User: The target is a bacterial endonuclease domain-containing protein, possibly just one domain of it: MTEAERVLWEHLRAGRLGGWRFRRQHPVDRFVLDFYCPAARLAVELDGAQHHTPDGRARDTERDDWLRRRHGIRMLRFDNAKLLRQPDAVLDRIRQALDPR

The starting minibinder is: MNYMLYNPMVFLNLMLTFLEREMRRQGRSAADFEEVLDVADEVQASNADDPVEFRAAKRAILRLYRKFGVSIDDFYDYLRERFR

Predicted structure:
Amino acid sequence: MTEAERVLWEHLRAGRLGGWRFRRQHPVDRFVLDFYCPAARLAVELDGAQHHTPDGRARDTERDDWLRRRHGIRMLRFDNAKLLRQPDAVLDRIRQALDPR
Amino acid sequence: MNYMLYNPMVFLNLMLTFLEREMRRQGRSAADFEEVLDVADEVQASNADDPVEFRAAKRAILRLYRKFGVSIDDFYDYLRERFR
């Protein structure tokens, strides 16, 4: 688990973010989701540099479309660097996705 | 594509997923599912790479299998179908 993943998990575990329960390393079809909230059908992924290449972005788009179409799963992606620099901003975006009010 | 099964946390989450699927088919109550969420939190808190903690997490899930009449043999059939 990367440092960014460790930091995010400490905020998500045990219902710490608004009572929403997350699972880590959650399998769906052939994919493993970094963090997944079953009640909201929301996945959160932390991406390294390879996701910013054209090939990486195309793979992400195909996977995200599959998860949405087949399972109703919404995907939020954040850079590892973004999380480490601005953890509160990332948590706010996740909170909004979990409860859009 | 068997390396998902070598990830201990992935394996435990597959056990929970199968348990939840069978409980939905049985029409179990919200209170029954709260019990699964509590065990899931315990599983997420475990160090699944430690064999002792992995076995303890697995036992906690298997207790729910027994309580809700979910067959471990059926779980292994589910894995065989999924990773065939």

Where do they meet?

Expert: The site runs mainly from target Arg21 to Val32. Binder helix 1 lies against target Arg24, Gln25 and Pro27, while helix 2 brings acidic side chains to target Arg21 and also touches Trp9. All structures and binding outcomes here are computed, not measured.

User: Trial 1 makes the binder changes D41Q and Q44E. What happens?

Expert: Binder Asp41 forms a salt bridge with target Arg21, while Gln44 rests against target Trp9 and Arg23 and hydrogen-bonds with Arg24. Computed binding goes down sharply, so the starting design remains the parent, the best design so far. The complex cannot be placed reliably. Losing a charge pair or the glutamine's hydrogen-bond donor could be responsible.

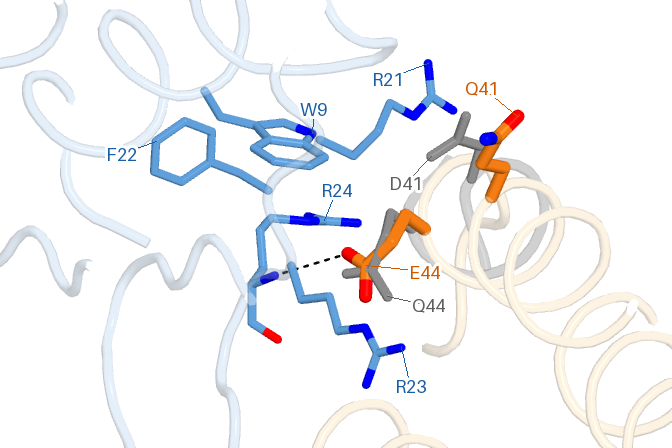
D41Q and Q44E near target Trp9, Arg21, Arg23 and Arg24, with old side chains gray, new ones orange and target residues blue. Each close-up shows one of several predicted models, with close polar atoms joined by dashes; the description keeps to bonds found in a majority of the models.

User: What about R82K in trial 2?

Expert: Binder Arg82, in helix 4, touches target Asp29 and hydrogen-bonds to its backbone. Computed binding holds about level, and the parent stays. Lysine only grazes Asp29, suggesting that the arginine's bond contributes little.

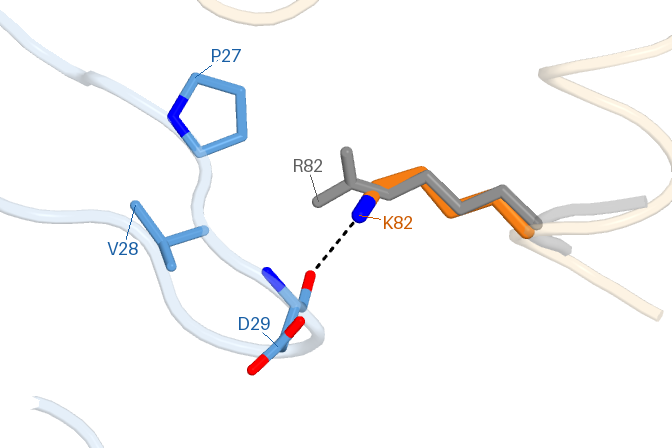
R82K beside target Pro27, Val28 and Asp29.

User: Trial 3 pairs M4D with A40V.

Expert: The binder's loop residue Met4 lies against target Pro27, Arg30 and Val32, while Ala40 in helix 2 just brushes target Arg23. Computed binding goes down, and both changes are dropped. Asp4 has no lasting contact, though binder Tyr3 now meets Arg30 and Val32. Val40 presses against Arg23, but binder Glu34, Leu37 and Asp38 lose bonds to target Arg21. Either lost hydrophobic cover or a displaced helix 2 could explain the result.

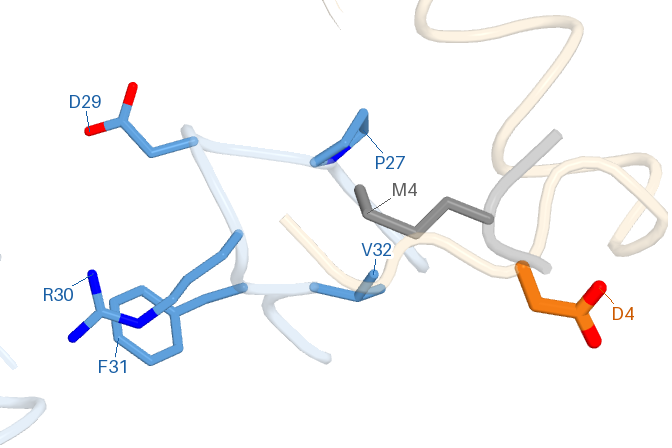
M4D near target Pro27, Arg30 and Val32.

User: And R82D in trial 4?

Expert: This reverses the charge of the binder arginine that bonds to target Asp29. There is little change in computed binding, so the parent stands. Aspartate makes no steady contact, and binder Asp41 now nestles against target Arg21. A positive charge at position 82 appears dispensable.

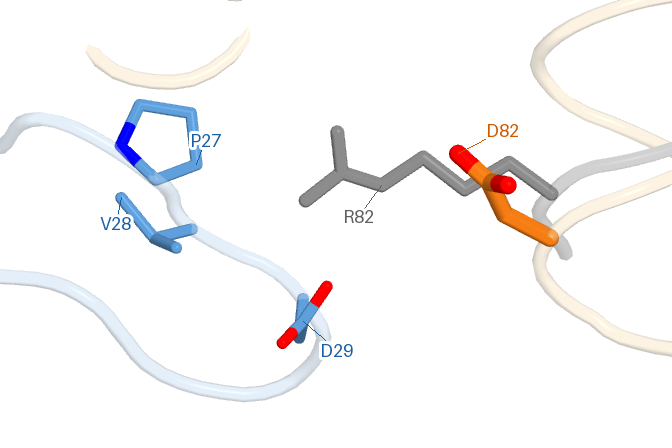
R82D with target Pro27, Val28 and Asp29.

User: What does T17I do in trial 5?

Expert: Binder Thr17, in helix 1, scarcely reaches target His26. Computed binding goes up, and this design becomes the parent. Ile17 fits against target His26 and Pro27, and binder Asp41 gains close contact with target Arg21. The larger, nonpolar side chain probably covers the two rings better than threonine can.

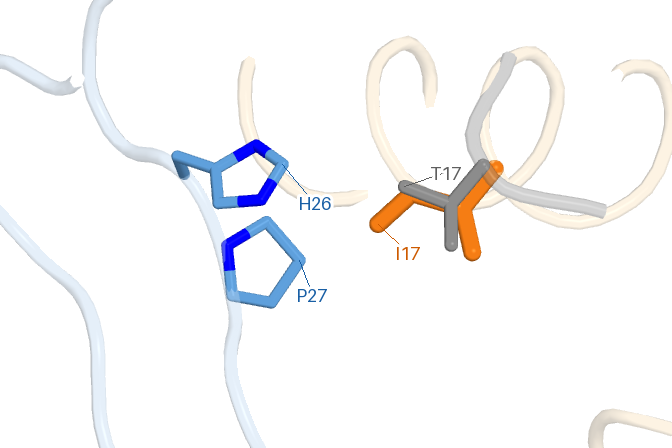
T17I beside target His26 and Pro27.

User: Trial 6 combines N7D and L16H.

Expert: Binder Asn7, in a loop, hydrogen-bonds to target Gln25, and Leu16 in helix 1 skims target Arg23. The pair sends computed binding far down and is discarded. Asp7 still bonds to Gln25, while His16 has no stable partner on the target. These small contact differences do not explain so large a drop.

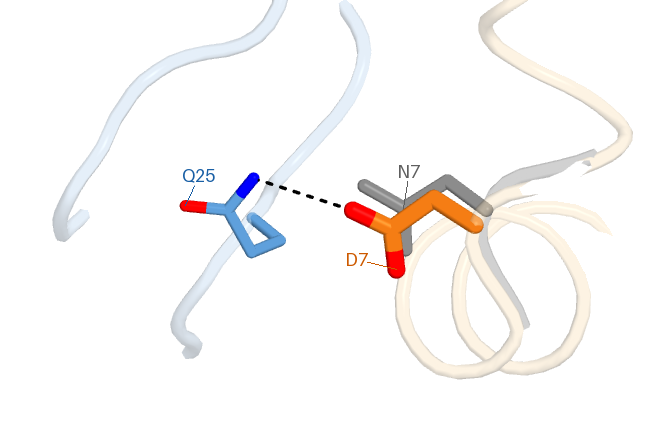
N7D next to target Gln25.

User: How does Q44R fare in trial 7?

Expert: Binder Gln44 sits against target Trp9 and Arg23 and bonds to the backbone of Arg24. Computed binding goes down steeply, so glutamine stays. Arg44 keeps the packing and the bond made by its own backbone, but loses the bond to the target's backbone and puts positive charge beside Arg23. Binder Ile17 also loses target His26, and Asp38 and Asp41 lose contacts with target Arg21. Repulsion and the missing hydrogen bond are likely causes.

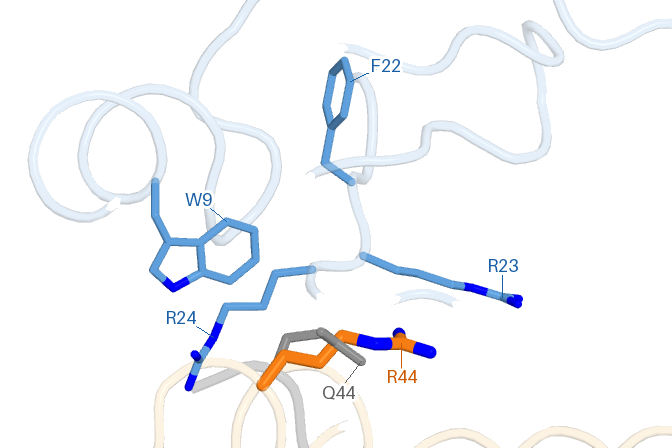
Q44R among target Trp9, Arg23 and Arg24.

User: Trial 8 makes L37E and R82Y.

Expert: Binder Leu37, in helix 2, touches target Arg21 and bonds to it through its own backbone, while Arg82 bonds to the backbone of target Asp29. Together the changes take computed binding up, giving a new parent. Glu37 stays against Arg21, without the backbone bond in this model, and adds a salt bridge to target Arg23. Tyr82 keeps the bond to Asp29 and leans against it. An acid plausibly suits these arginines, but the tyrosine may contribute too.

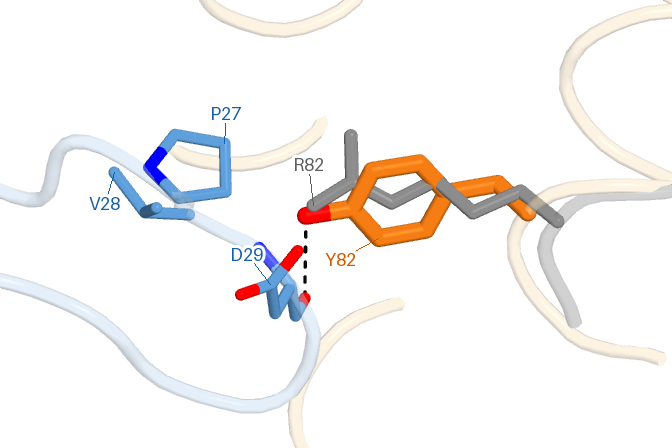
R82Y near target Pro27, Val28 and Asp29.

User: What follows from N13K and Y82M in trial 9?

Expert: Binder Asn13, in helix 1, hydrogen-bonds to the backbone of target Arg24 and Gln25 and touches Pro27. Binder Tyr82 contacts target Asp29. Computed binding goes down by a wide margin, and the parent is kept. No dependable bound arrangement emerges. Lysine is the likelier cause, since it cannot mimic the amide's bonding and position 82 tolerates other changes, but it is not tested alone.

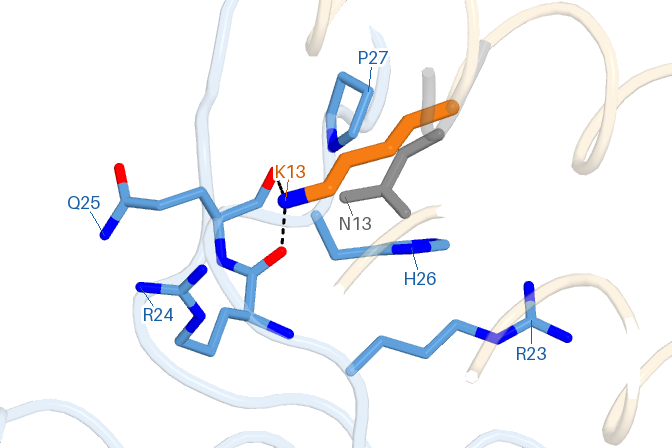
N13K along target Arg23 to Pro27.

User: Trial 10 is R21E on the binder.

Expert: The binder's own Arg21, in helix 1, has no consistent contact with the target. Computed binding is essentially unchanged, and the change is not kept. Glutamate finds no partner either, so added negative charge seems to offer little this far from the target.

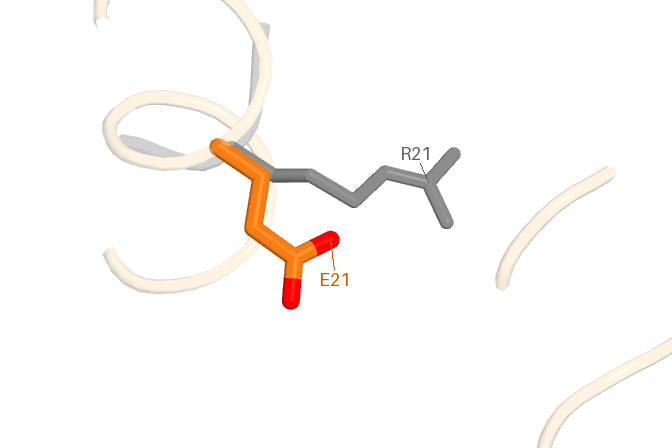
Binder change R21E, with no target residue close enough to draw.

User: And M9Q in trial 11?

Expert: Binder Met9, in helix 1, lies along target Arg24 and Gln25. With glutamine there, computed binding goes down, leaving the parent in place. Gln9 touches both residues and even adds a hydrogen bond to Arg24. That bond may not repay the cost of pulling a polar group out of water.

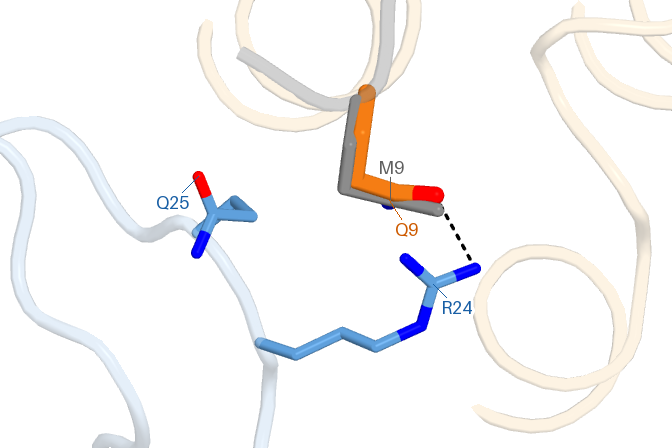
M9Q beside target Arg24 and Gln25.

User: Trial 12 brings A40Y and F83E.

Expert: Binder Ala40 lightly touches target Arg23, as Phe83 in helix 4 does target Arg30. Computed binding goes down heavily, and neither change carries forward. Tyr40 lies against Arg23 and hydrogen-bonds to it, Glu83 has no steady contact, and binder Asp38 loses its salt bridge to target Arg21. The ring may crowd helix 2, though removing the phenylalanine could also matter.

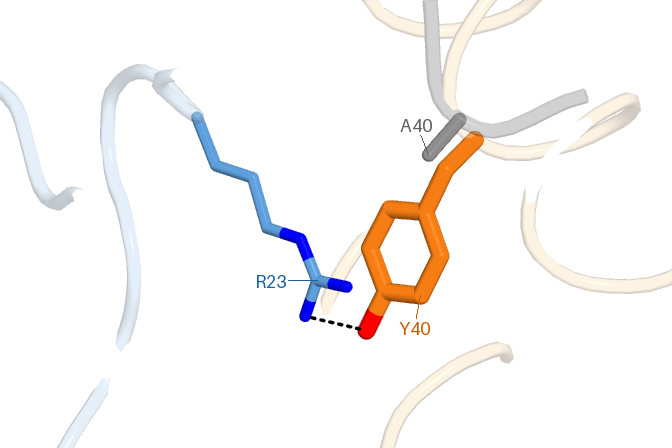
A40Y next to target Arg23.

User: What about M9R with F83Y in trial 13?

Expert: Binder Met9 covers target Arg24 and Gln25, and Phe83 grazes target Arg30. The parent stays, because computed binding goes down. Arg9 keeps both neighbors but brings like charge close to Arg24, while Tyr83 makes no lasting contact. Hydrogen bonds from binder Asn7 to Gln25 and binder Ser46 to Arg24 disappear. Taken with M9Q, this suggests that position 9 prefers a nonpolar side chain, although F83Y is not ruled out.

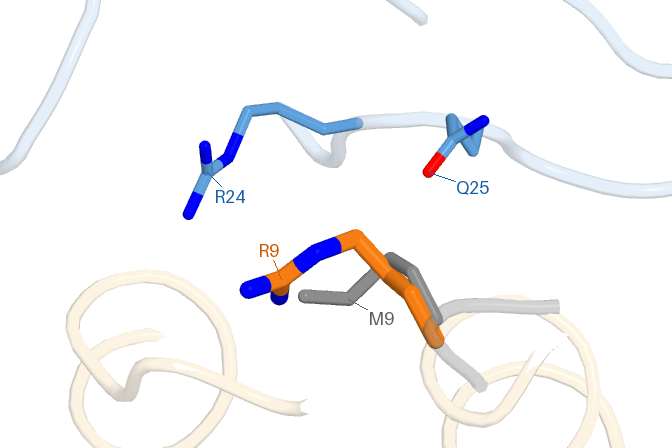
M9R with target Arg24 and Gln25.

User: Trial 14 combines N2S and A45D.

Expert: Neither binder Asn2, in a loop, nor Ala45, in helix 2, steadily engages the target. Computed binding goes up, and both changes enter the parent. Ser2 remains out of contact, but Asp45 hydrogen-bonds to target Trp9 and forms a salt bridge with target Arg13. Those new partners make the aspartate the likelier contributor, though no trial separates the two.

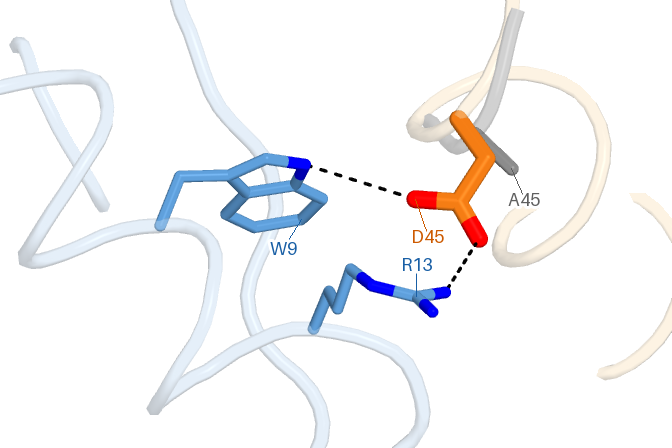
A45D near target Trp9 and Arg13.

User: How do L14M and E37D do in trial 15?

Expert: Binder Leu14, in helix 1, rests on target Pro27. In this parent, binder Glu37 touches target Arg21, bonds to it through its backbone and pairs with target Arg23. Computed binding stays about where it is, so the parent is retained. Both replacements preserve those contacts, while binder Val10 gains packing with target Gln25, and Asp41 with target Arg21. Both positions seem to tolerate similar chemistry.

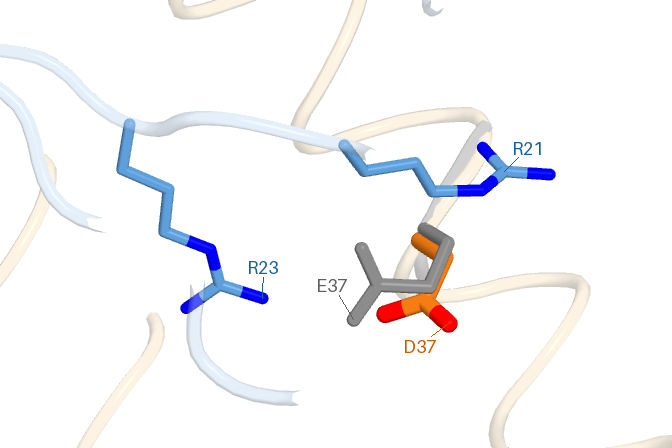
E37D beside target Arg21 and Arg23.

User: And A40F in trial 16?

Expert: Binder Ala40 makes only glancing contact with target Arg23. This change moves computed binding down and is set aside. Phe40 presses against Arg23, but binder Glu37 loses its backbone bond to target Arg21. Valine, tyrosine and phenylalanine here all coincide with lost bonds to that residue, suggesting that bulk disturbs how helix 2 sits.

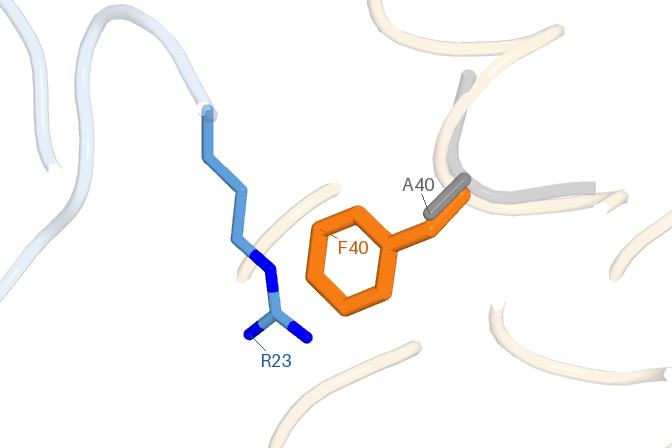
A40F next to target Arg23.

User: Which design comes out best overall?

Expert: The parent from trial 14 does, carrying N2S, T17I, L37E, A45D and R82Y. Its computed binding is far above that of the starting design, and its interface is predicted with confidence.

Its sequence is: MSYMLYNPMVFLNLMLIFLEREMRRQGRSAADFEEVEDVADEVQDSNADDPVEFRAAKRAILRLYRKFGVSIDDFYDYLREYFR

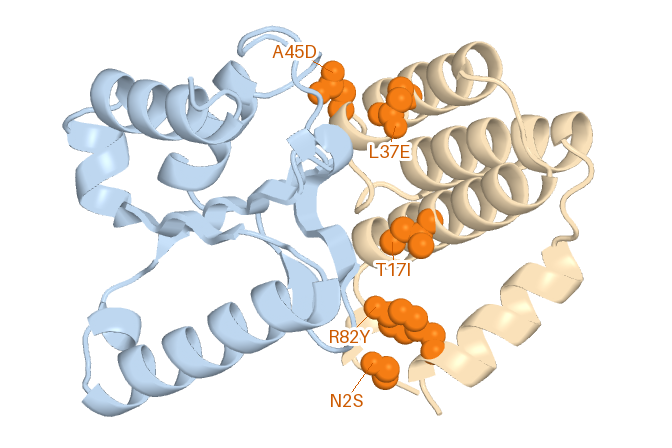
The final complex, with the target pale blue, the binder pale orange and side chains that differ from the start as orange spheres.

User: What does this target want from a binder?

Expert: The predictions favor acids placed within reach of its arginines. Binder Glu34, Asp38 and Asp41 pair with target Arg21, Glu20 and Glu37 with target Arg23, and Asp45 with target Arg13.

They also favor nonpolar cover. Binder Met4, Val10, Leu14 and Ile17 surround target Pro27 and extend to its neighbors His26 and Val32, while binder Met9 lies along target Arg24 and Gln25. The neutral amides of binder Asn13 and Gln44 hydrogen-bond to the backbone of the target strand, and every trial replacing either has much lower computed binding. Binder position 82 is more permissive.

The things to avoid appear to be positive charge near target Arg23 and Arg24, polar replacements for binder Met9 and perhaps Met4, and bulk at binder position 40, where the predictions favor keeping the small alanine.